Mutations in a minibinder against anaerobic dimethyl sulfoxide reductase subunit B

The surface that the binder covers on this bacterial target, anaerobic dimethyl sulfoxide reductase subunit B, is a patch of nonpolar helix and loop residues bordered by charged side chains and a stretch of strand. The 71-residue minibinder meets it with its third and fourth helices. All structures and binding outcomes here are computed predictions, not laboratory measurements.

Target sequence: MVKQYGFLINTKDCYGCRTCSMACKSENVTPPGVLWRRVREFNHDSPNTQAFITMSCNHCDDPQCLKVCPADTYTKRADGIVVQDHEKCIGCQMCIMACPYHAPVFDPAEGKTSKCNMCAERLDEELLPRCVESCPTGAIEFGEISELRKKHTTNWEVLEKRYKMPDHTISNPNIVIIGMED

Starting binder sequence: SRYRDRFFELVDELDEEDAREVRRRLERFQRERDPRARYRILGAVMAQLFEAQPEQMSPELMKNMFKALAQ

Predicted complex (target, then binder):
């Protein structure tokens, strides 16, 4: 049994097409203006070092969204997926602020937040998350986080110091990011 | 409550501009009758405190102060 699902992002293979964002939106039927998987562009001082990071909720070991929610909408499953019971959401948005990655998204029409669910229903049917399946270059991988980490190491110092990513020790995100170098 | 008291202690520690904004939001909160809109205002206040004083905040403290004020 999987103990913790996670993603690997190979930034050397990501060209910023945002197919993953649109596939996620289509699969989960998110309202207009709501993107659970977002692509961030980095413009390096060197003209040859443009880079993109695709990211969604990181289904953290210490999920700050779960800790802050006054309506107790979040749970962490045995396979590590952090899920939200959308019906319980009261729309306070504190989970967005408490998440270092700002992964939950507010829909003002409904007055509630939502976020990546790691395509749990697809996983239950042994299908890949739509973002992984849709990526034309294979820049997004998926699996047991311990197995992904055996293959590759995330350089958190570079990501945090040079690229201004949040301190990973706040929530312990279940993601591997490779390829962000000079 | 202790959490209500703690909330106002934290507001009093903000700089003048931030404290004024929080108090303005609380006045709006008191007038607002829609439960969802009230929760959005309180959530915005908690976010403002967290951004201004992150070392004095925890998710648990934010949750408990929110619940105390929402009463």
């Amino acid at each position: 049994m999987v103990k913790q699902y996670g993603f690997l992002i190979n930034t050397k293979d990501c060209y910023g097409c945002r197919t993953c964002s649109m596939a996620c939106k289509s699969e989960n039927v998110t309202p207009p203006g709501v993107l659970w998987r977002r692509v961030r562009e980095f413009n390096h001082d060197s003209p040859n070092t443009q880079a993109f990071i695709t990211m969604s909720c990181n289904h953290c070991d210490d999920p700050q969204c779960l800790k802050v929610c006054p309506a107790d909408t979040y749970t962490k499953r045995a396979d590590g997926i952090v899920v939200q019971d959308h019906e319980k959401c009261i729309g306070c948005q504190m989970c967005i602020m408490a998440c270092p990655y700002h992964a939950p998204v507010f829909d003002p029409a409904e007055g509630k937040t939502s976020k990546c669910n790691m395509c749990a229903e697809r996983l239950d049917e042994e299908l890949l998350p739509r973002c992984v399946e849709s990526c034309p270059t294979g820049a997004i991988e998926f699996g047991e986080i311990s197995e992904l980490r055996k293959k590759h190491t995330t350089n958190w110092e570079v990501l945090e110091k040079r690229y201004k990513m949040p301190d990973h020790t706040i929530s312990n995100p279940n993601i591997v990011i490779i390829g962000m170098e000079d | 409550s202790r959490y209500r008291d703690r909330f106002f202690e934290l507001v009093d520690e903000l700089d003048e501009e931030d404290a004024r904004e929080v108090r303005r939001r609380l006045e709006r909160f008191q007038r607002e009758r829609d439960p969802r809109a009230r929760y959005r205002i309180l959530g915005a206040v908690m976010a403002q405190l967290f951004e201004a004083q992150p070392e004095q905040m925890s998710p648990e403290l934010m949750k408990n102060m929110f619940k105390a004020l929402a009463q």

Binder helix 3 runs past target I90, M94, M97 and F106, while helix 4 lies over target residues 67 to 72 and also reaches I90, C92 and M94. Each step mutates the parent sequence, meaning the best design so far, and is compared with it.

In step 1, predicted engagement of the target by the Q56K variant persists essentially unchanged. Neither glutamine nor lysine at this binder loop position makes a steady target contact, so the added charge probably has no partner. The parent sequence is retained.

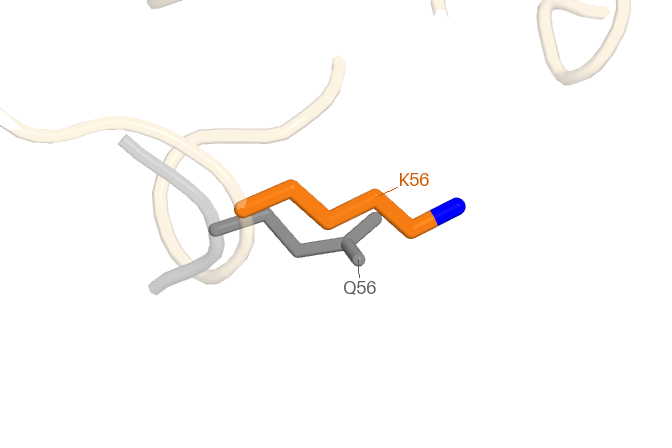
Binder mutation Q56K, with the old side chain gray and the new one orange; target residues, blue in the close-ups, are too distant to be drawn here. Each close-up shows one of several predicted models, with close polar atoms joined by dashes; the text follows the consensus of the predictions, so the two can differ.

In step 2, variant G43A/E60D behaves in the model as a severely compromised binder and is discarded. In the parent sequence, G43 of helix 3 grazes target C92 and M94, and E60 of helix 4 grazes target K67. The variant has no reliable pose. A methyl group may not fit where glycine approaches the target, although the shorter acid at position 60 could also contribute.

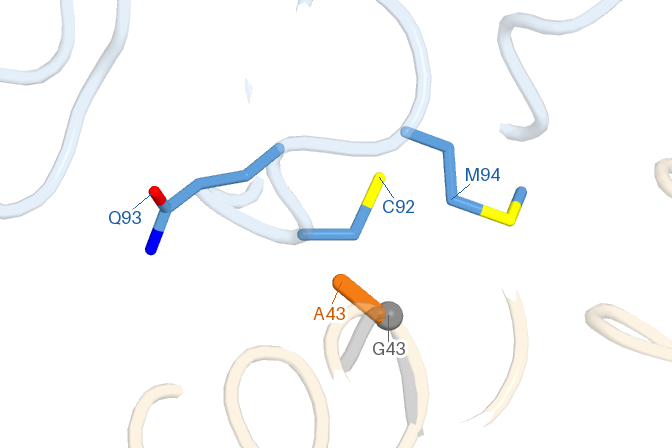
G43A laid onto the parent pose, with target C92, Q93 and M94.

In step 3, for the Y39L/F66Y variant, predicted binding deteriorates sharply. Binder Y39 of helix 3 ordinarily rests on target I90, and F66 of helix 4 sits among target P70, I90, C92 and M94. With both changed, the binder cannot be placed with confidence. Removing one ring and adding a hydroxyl to the other may each disturb this nonpolar cluster. Neither mutation is kept.

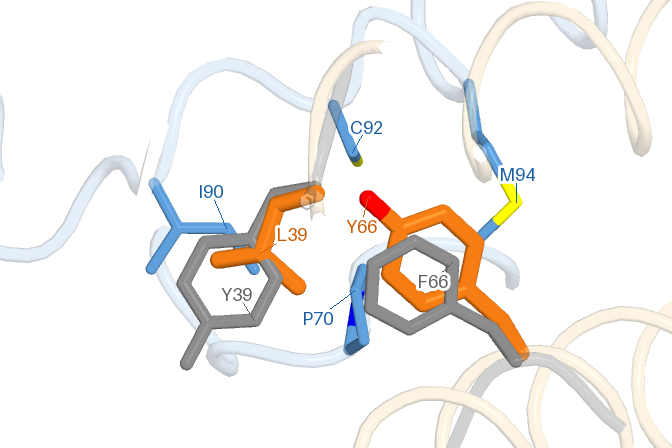
Y39L/F66Y laid onto the parent pose, with target P70, I90, C92 and M94.

In step 4, taken as a pair, R25K/Q53M appears to favor binding in the model. Neither position 25, in helix 2, nor position 53, in a loop, contacts the target steadily before or after mutation. Elsewhere, binder R36 gains packing against target I90. The effect is presumably indirect and cannot be assigned to either mutation. Both enter the parent sequence.

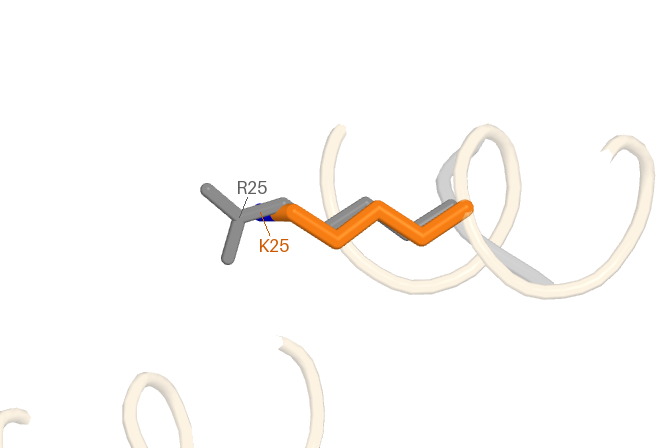
R25K, with no target residue near enough to be drawn.

In step 5, predicted engagement of the target by the P35L variant intensifies. Neither residue makes a steady target contact, so the contacts offer no explanation. Leucine generally suits a helix better than proline does, and it may steady helix 3 beside binder R36. P35L is carried forward.

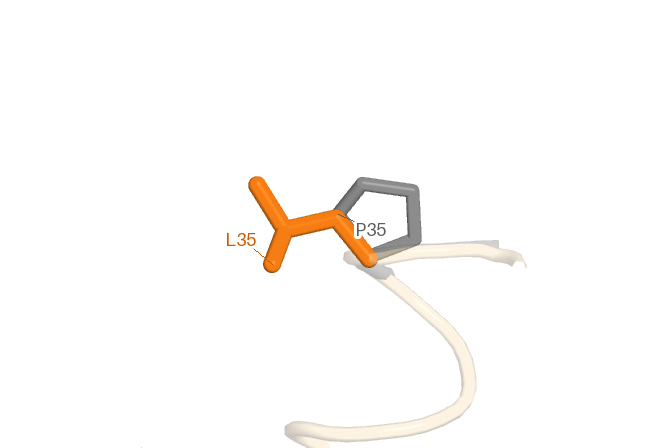
P35L, with no target residue within drawing range.

In step 6, variant K63I/K67I is modelled as a far weaker binder. In helix 4 of the parent sequence, K63 lies along target V68, C69 and P70 and forms a salt bridge with target D72, while binder K67 only brushes target P70. The variant adopts a different pose, with I63 against target T19 and S134 and I67 lacking a steady partner. Loss of the salt bridge plausibly helps dislodge the helix, though the mutations are not separated. The parent sequence stands.

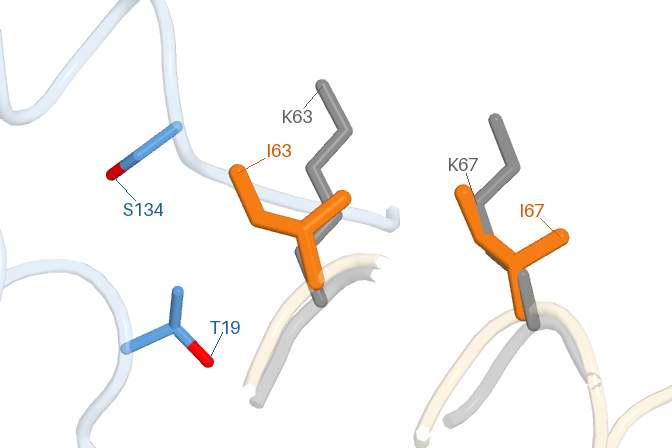
K63I/K67I with target T19 and S134, the old binder laid onto the new pose.

In step 7, for the A44Q/K67R variant, binding is expected to deteriorate. Binder R67 goes from lysine's glancing contact to packing on target P70, hydrogen bonding to its backbone and forming a salt bridge with target D72. Binder M62 also gains target M97. However, Q44 in helix 3 loses alanine's light touch on target C92, and binder E51 leaves target M97. Glutamine may be too large for its position, or arginine may compete with binder K63 for the same acid. Despite the new polar bonds, the pair is dropped.

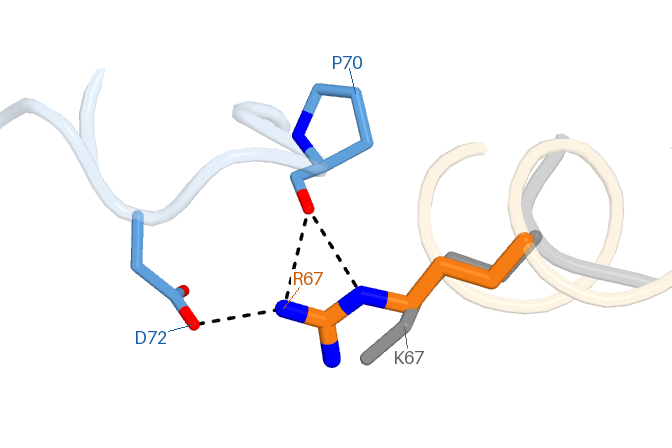
K67R with target P70 and D72.

In step 8, taken on its own, F50K is predicted to favor binding. The phenylalanine in helix 3 packs against target M97, whereas the lysine hardly reaches it, so the contacts do not account for the gain. This position may be exposed enough to prefer a flexible, charged side chain. F50K joins the parent sequence.

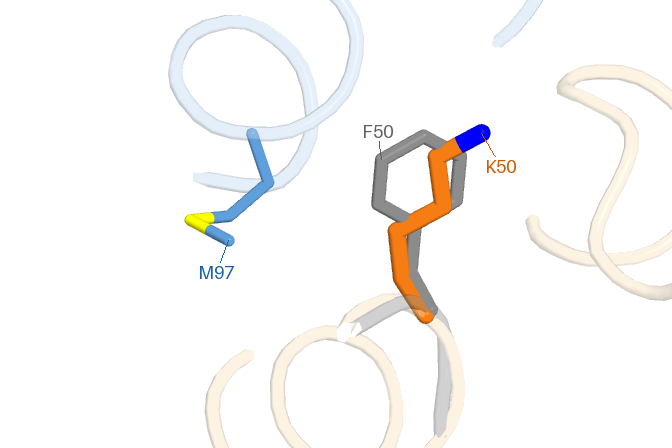
F50K with target M97.

In step 9, predicted engagement of the target by the R36V variant wanes. Binder R36, in helix 3, packs against target I90 and K112 and hydrogen bonds to the backbone of target E110. Valine holds none of these contacts. Arginine's reach and hydrogen bond seem to outweigh any repulsion from the positive charge of target K112, and R36 is retained.

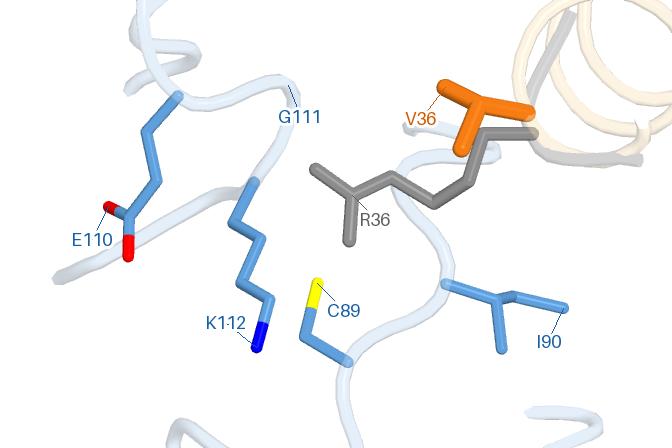
R36V with target C89, I90, E110, G111 and K112.

In step 10, variant R36G/A47M behaves in the model as a binder roughly equivalent to the parent sequence. Glycine, like valine, gives up the contacts of binder R36. Further along helix 3, M47 keeps alanine's contact with target M97 and adds target Q93, while binder K50 settles onto target M97. The extra packing may offset the missing arginine, or glycine may simply cost less than valine. The pair is not adopted.

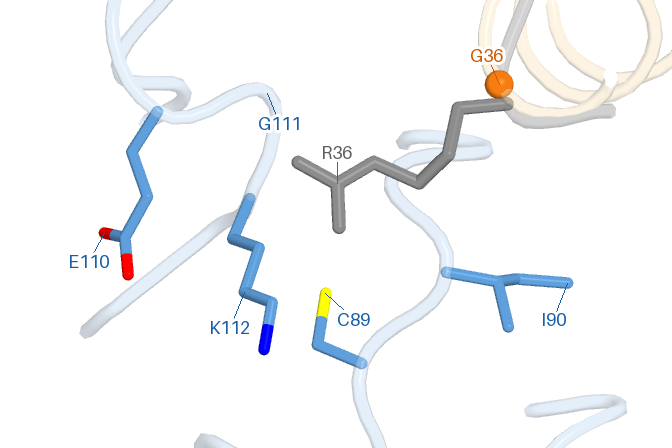
R36G with target C89, I90, E110, G111 and K112.

In step 11, for the R40I variant, predicted binding deteriorates greatly. Both side chains pack from helix 3 against target F106, so no lost partner explains the decline. Arginine's long chain and flat, charged tip may suit the aromatic ring better than a short, branched hydrocarbon does. R40 stays.

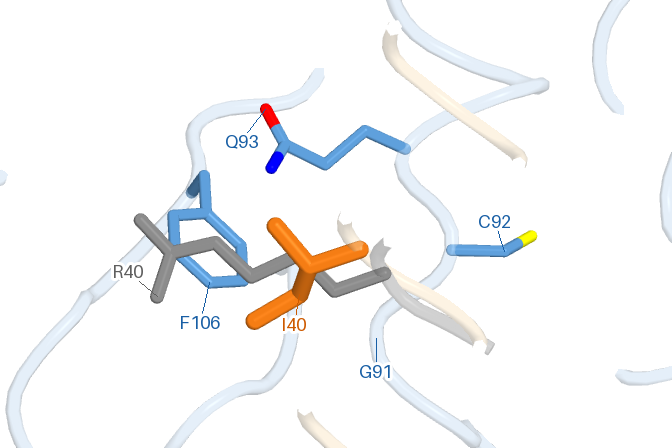
R40I with target G91, C92, Q93 and F106.

In step 12, taken together, M62T/F66Y is predicted to disfavor binding strongly. Both helix 4 positions keep their partners: target V68 and M94 for T62, and target P70, I90, C92 and M94 for Y66. Binder K50 also gains packing on target M97. The problem is probably chemical, since each mutation brings a hydroxyl to a nonpolar surface, but their shares are unknown. The variant is set aside.

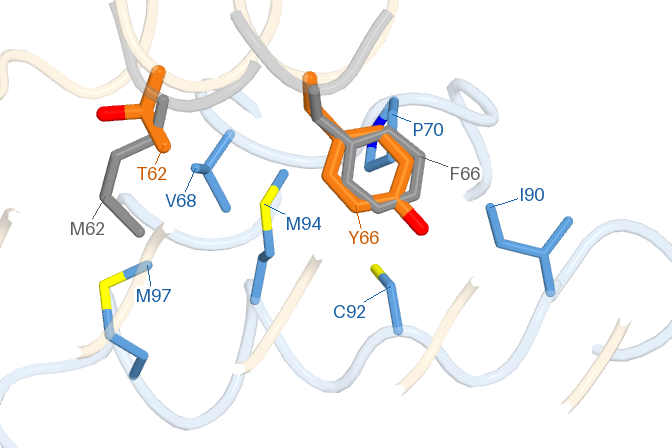
M62T/F66Y with target V68, P70, I90, C92, M94 and M97.

In step 13, modelled engagement of the target by the P59W variant wanes steeply. Binder P59, early in helix 4, nestles against target Q64, K67 and V68. Tryptophan keeps these partners, hydrogen bonds to target Q64 and extends to target M97 and A98. Binder K50 and M62 also gain target M97, and binder K67 gains target P70. The broader contact is evidently no guide to fit, and the bulky ring may strain the seating of a helix that proline starts neatly. P59 is kept.

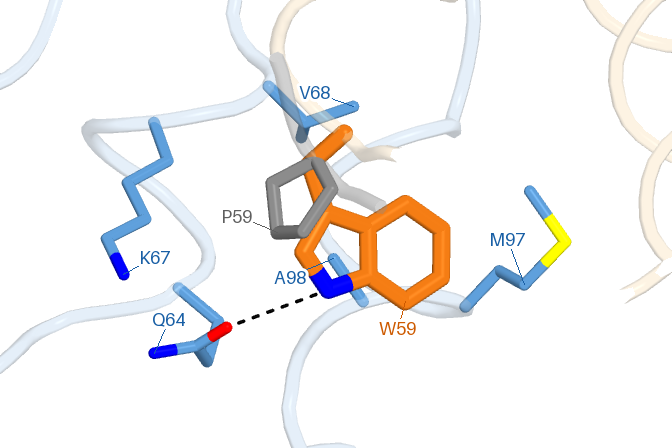
P59W with target Q64, K67, V68, M97 and A98.

In step 14, variant F66H is predicted to be a heavily compromised binder. Histidine still meets target P70, C92 and M94 but loses target I90, while binder K67 gains packing on target P70. This single mutation isolates position 66 and, in keeping with both tyrosine-containing variants, suggests that the site prefers a wholly nonpolar ring. F66 remains.

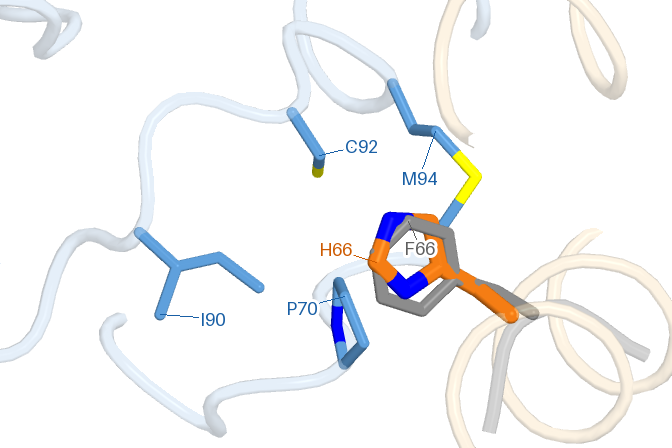
F66H with target P70, I90, C92 and M94.

In step 15, for the Y39R/E60Q variant, computed binding deteriorates substantially, and the parent sequence is unchanged. Binder R39 still packs on target I90, and Q60 skims target K67 as the glutamate did. A charge may suit the isoleucine less well than an aromatic ring does, and neutralizing position 60 may remove an attraction to the target lysine. Neither explanation is isolated.

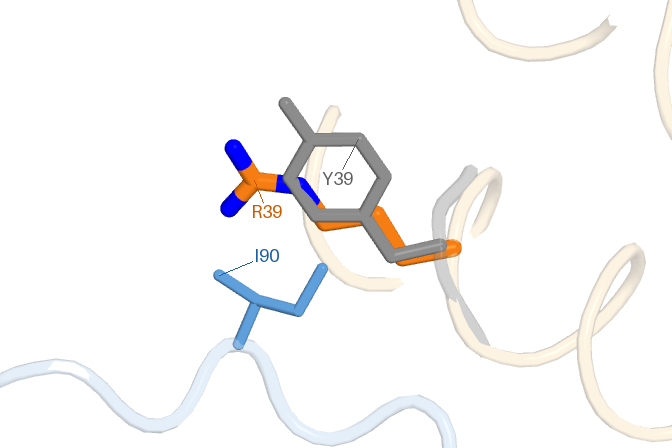
Y39R with target I90.

The best design overall carries R25K/P35L/F50K/Q53M. It is predicted to bind far better than the starting design, with a confidently modelled interface, although none of its mutated side chains packs steadily on the target.

Final binder sequence: SRYRDRFFELVDELDEEDAREVRRKLERFQRERDLRARYRILGAVMAQLKEAMPEQMSPELMKNMFKALAQ

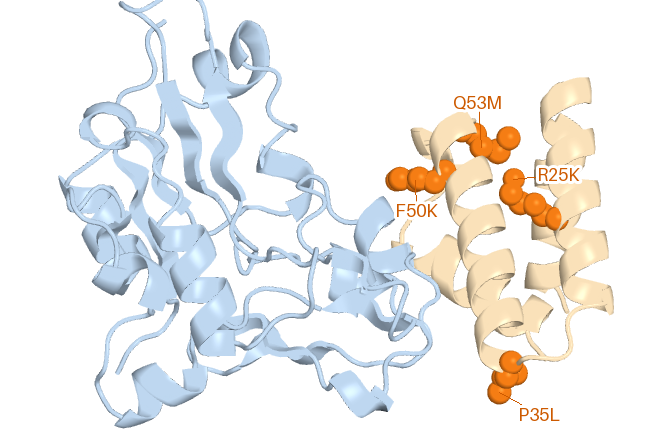
The final complex, with the target pale blue, the binder pale orange and the side chains that differ from the start as orange spheres.

The predictions favor a nonpolar center, with binder F66 among target P70, I90, C92 and M94, binder M46 and M62 on target M94, and binder A47 on target M97. Around it, they favor compact P59 against target Q64, K67 and V68, long R40 on target F106, and preferably R36 reaching the backbone of target E110. Aromatic Y39 on target I90, K63 paired with target D72, and small residues at binder positions 43 and 44 also appear preferred, although that evidence, like that for M62, comes only from paired mutations.

The predictions argue against polar groups at position 66, a bulky ring at 59 and short, branched side chains at 36 or 40. Additional contacts do not reliably improve the modelled binding. The gains instead come from positions at or beyond the edge of the interface, with its central side chains left intact.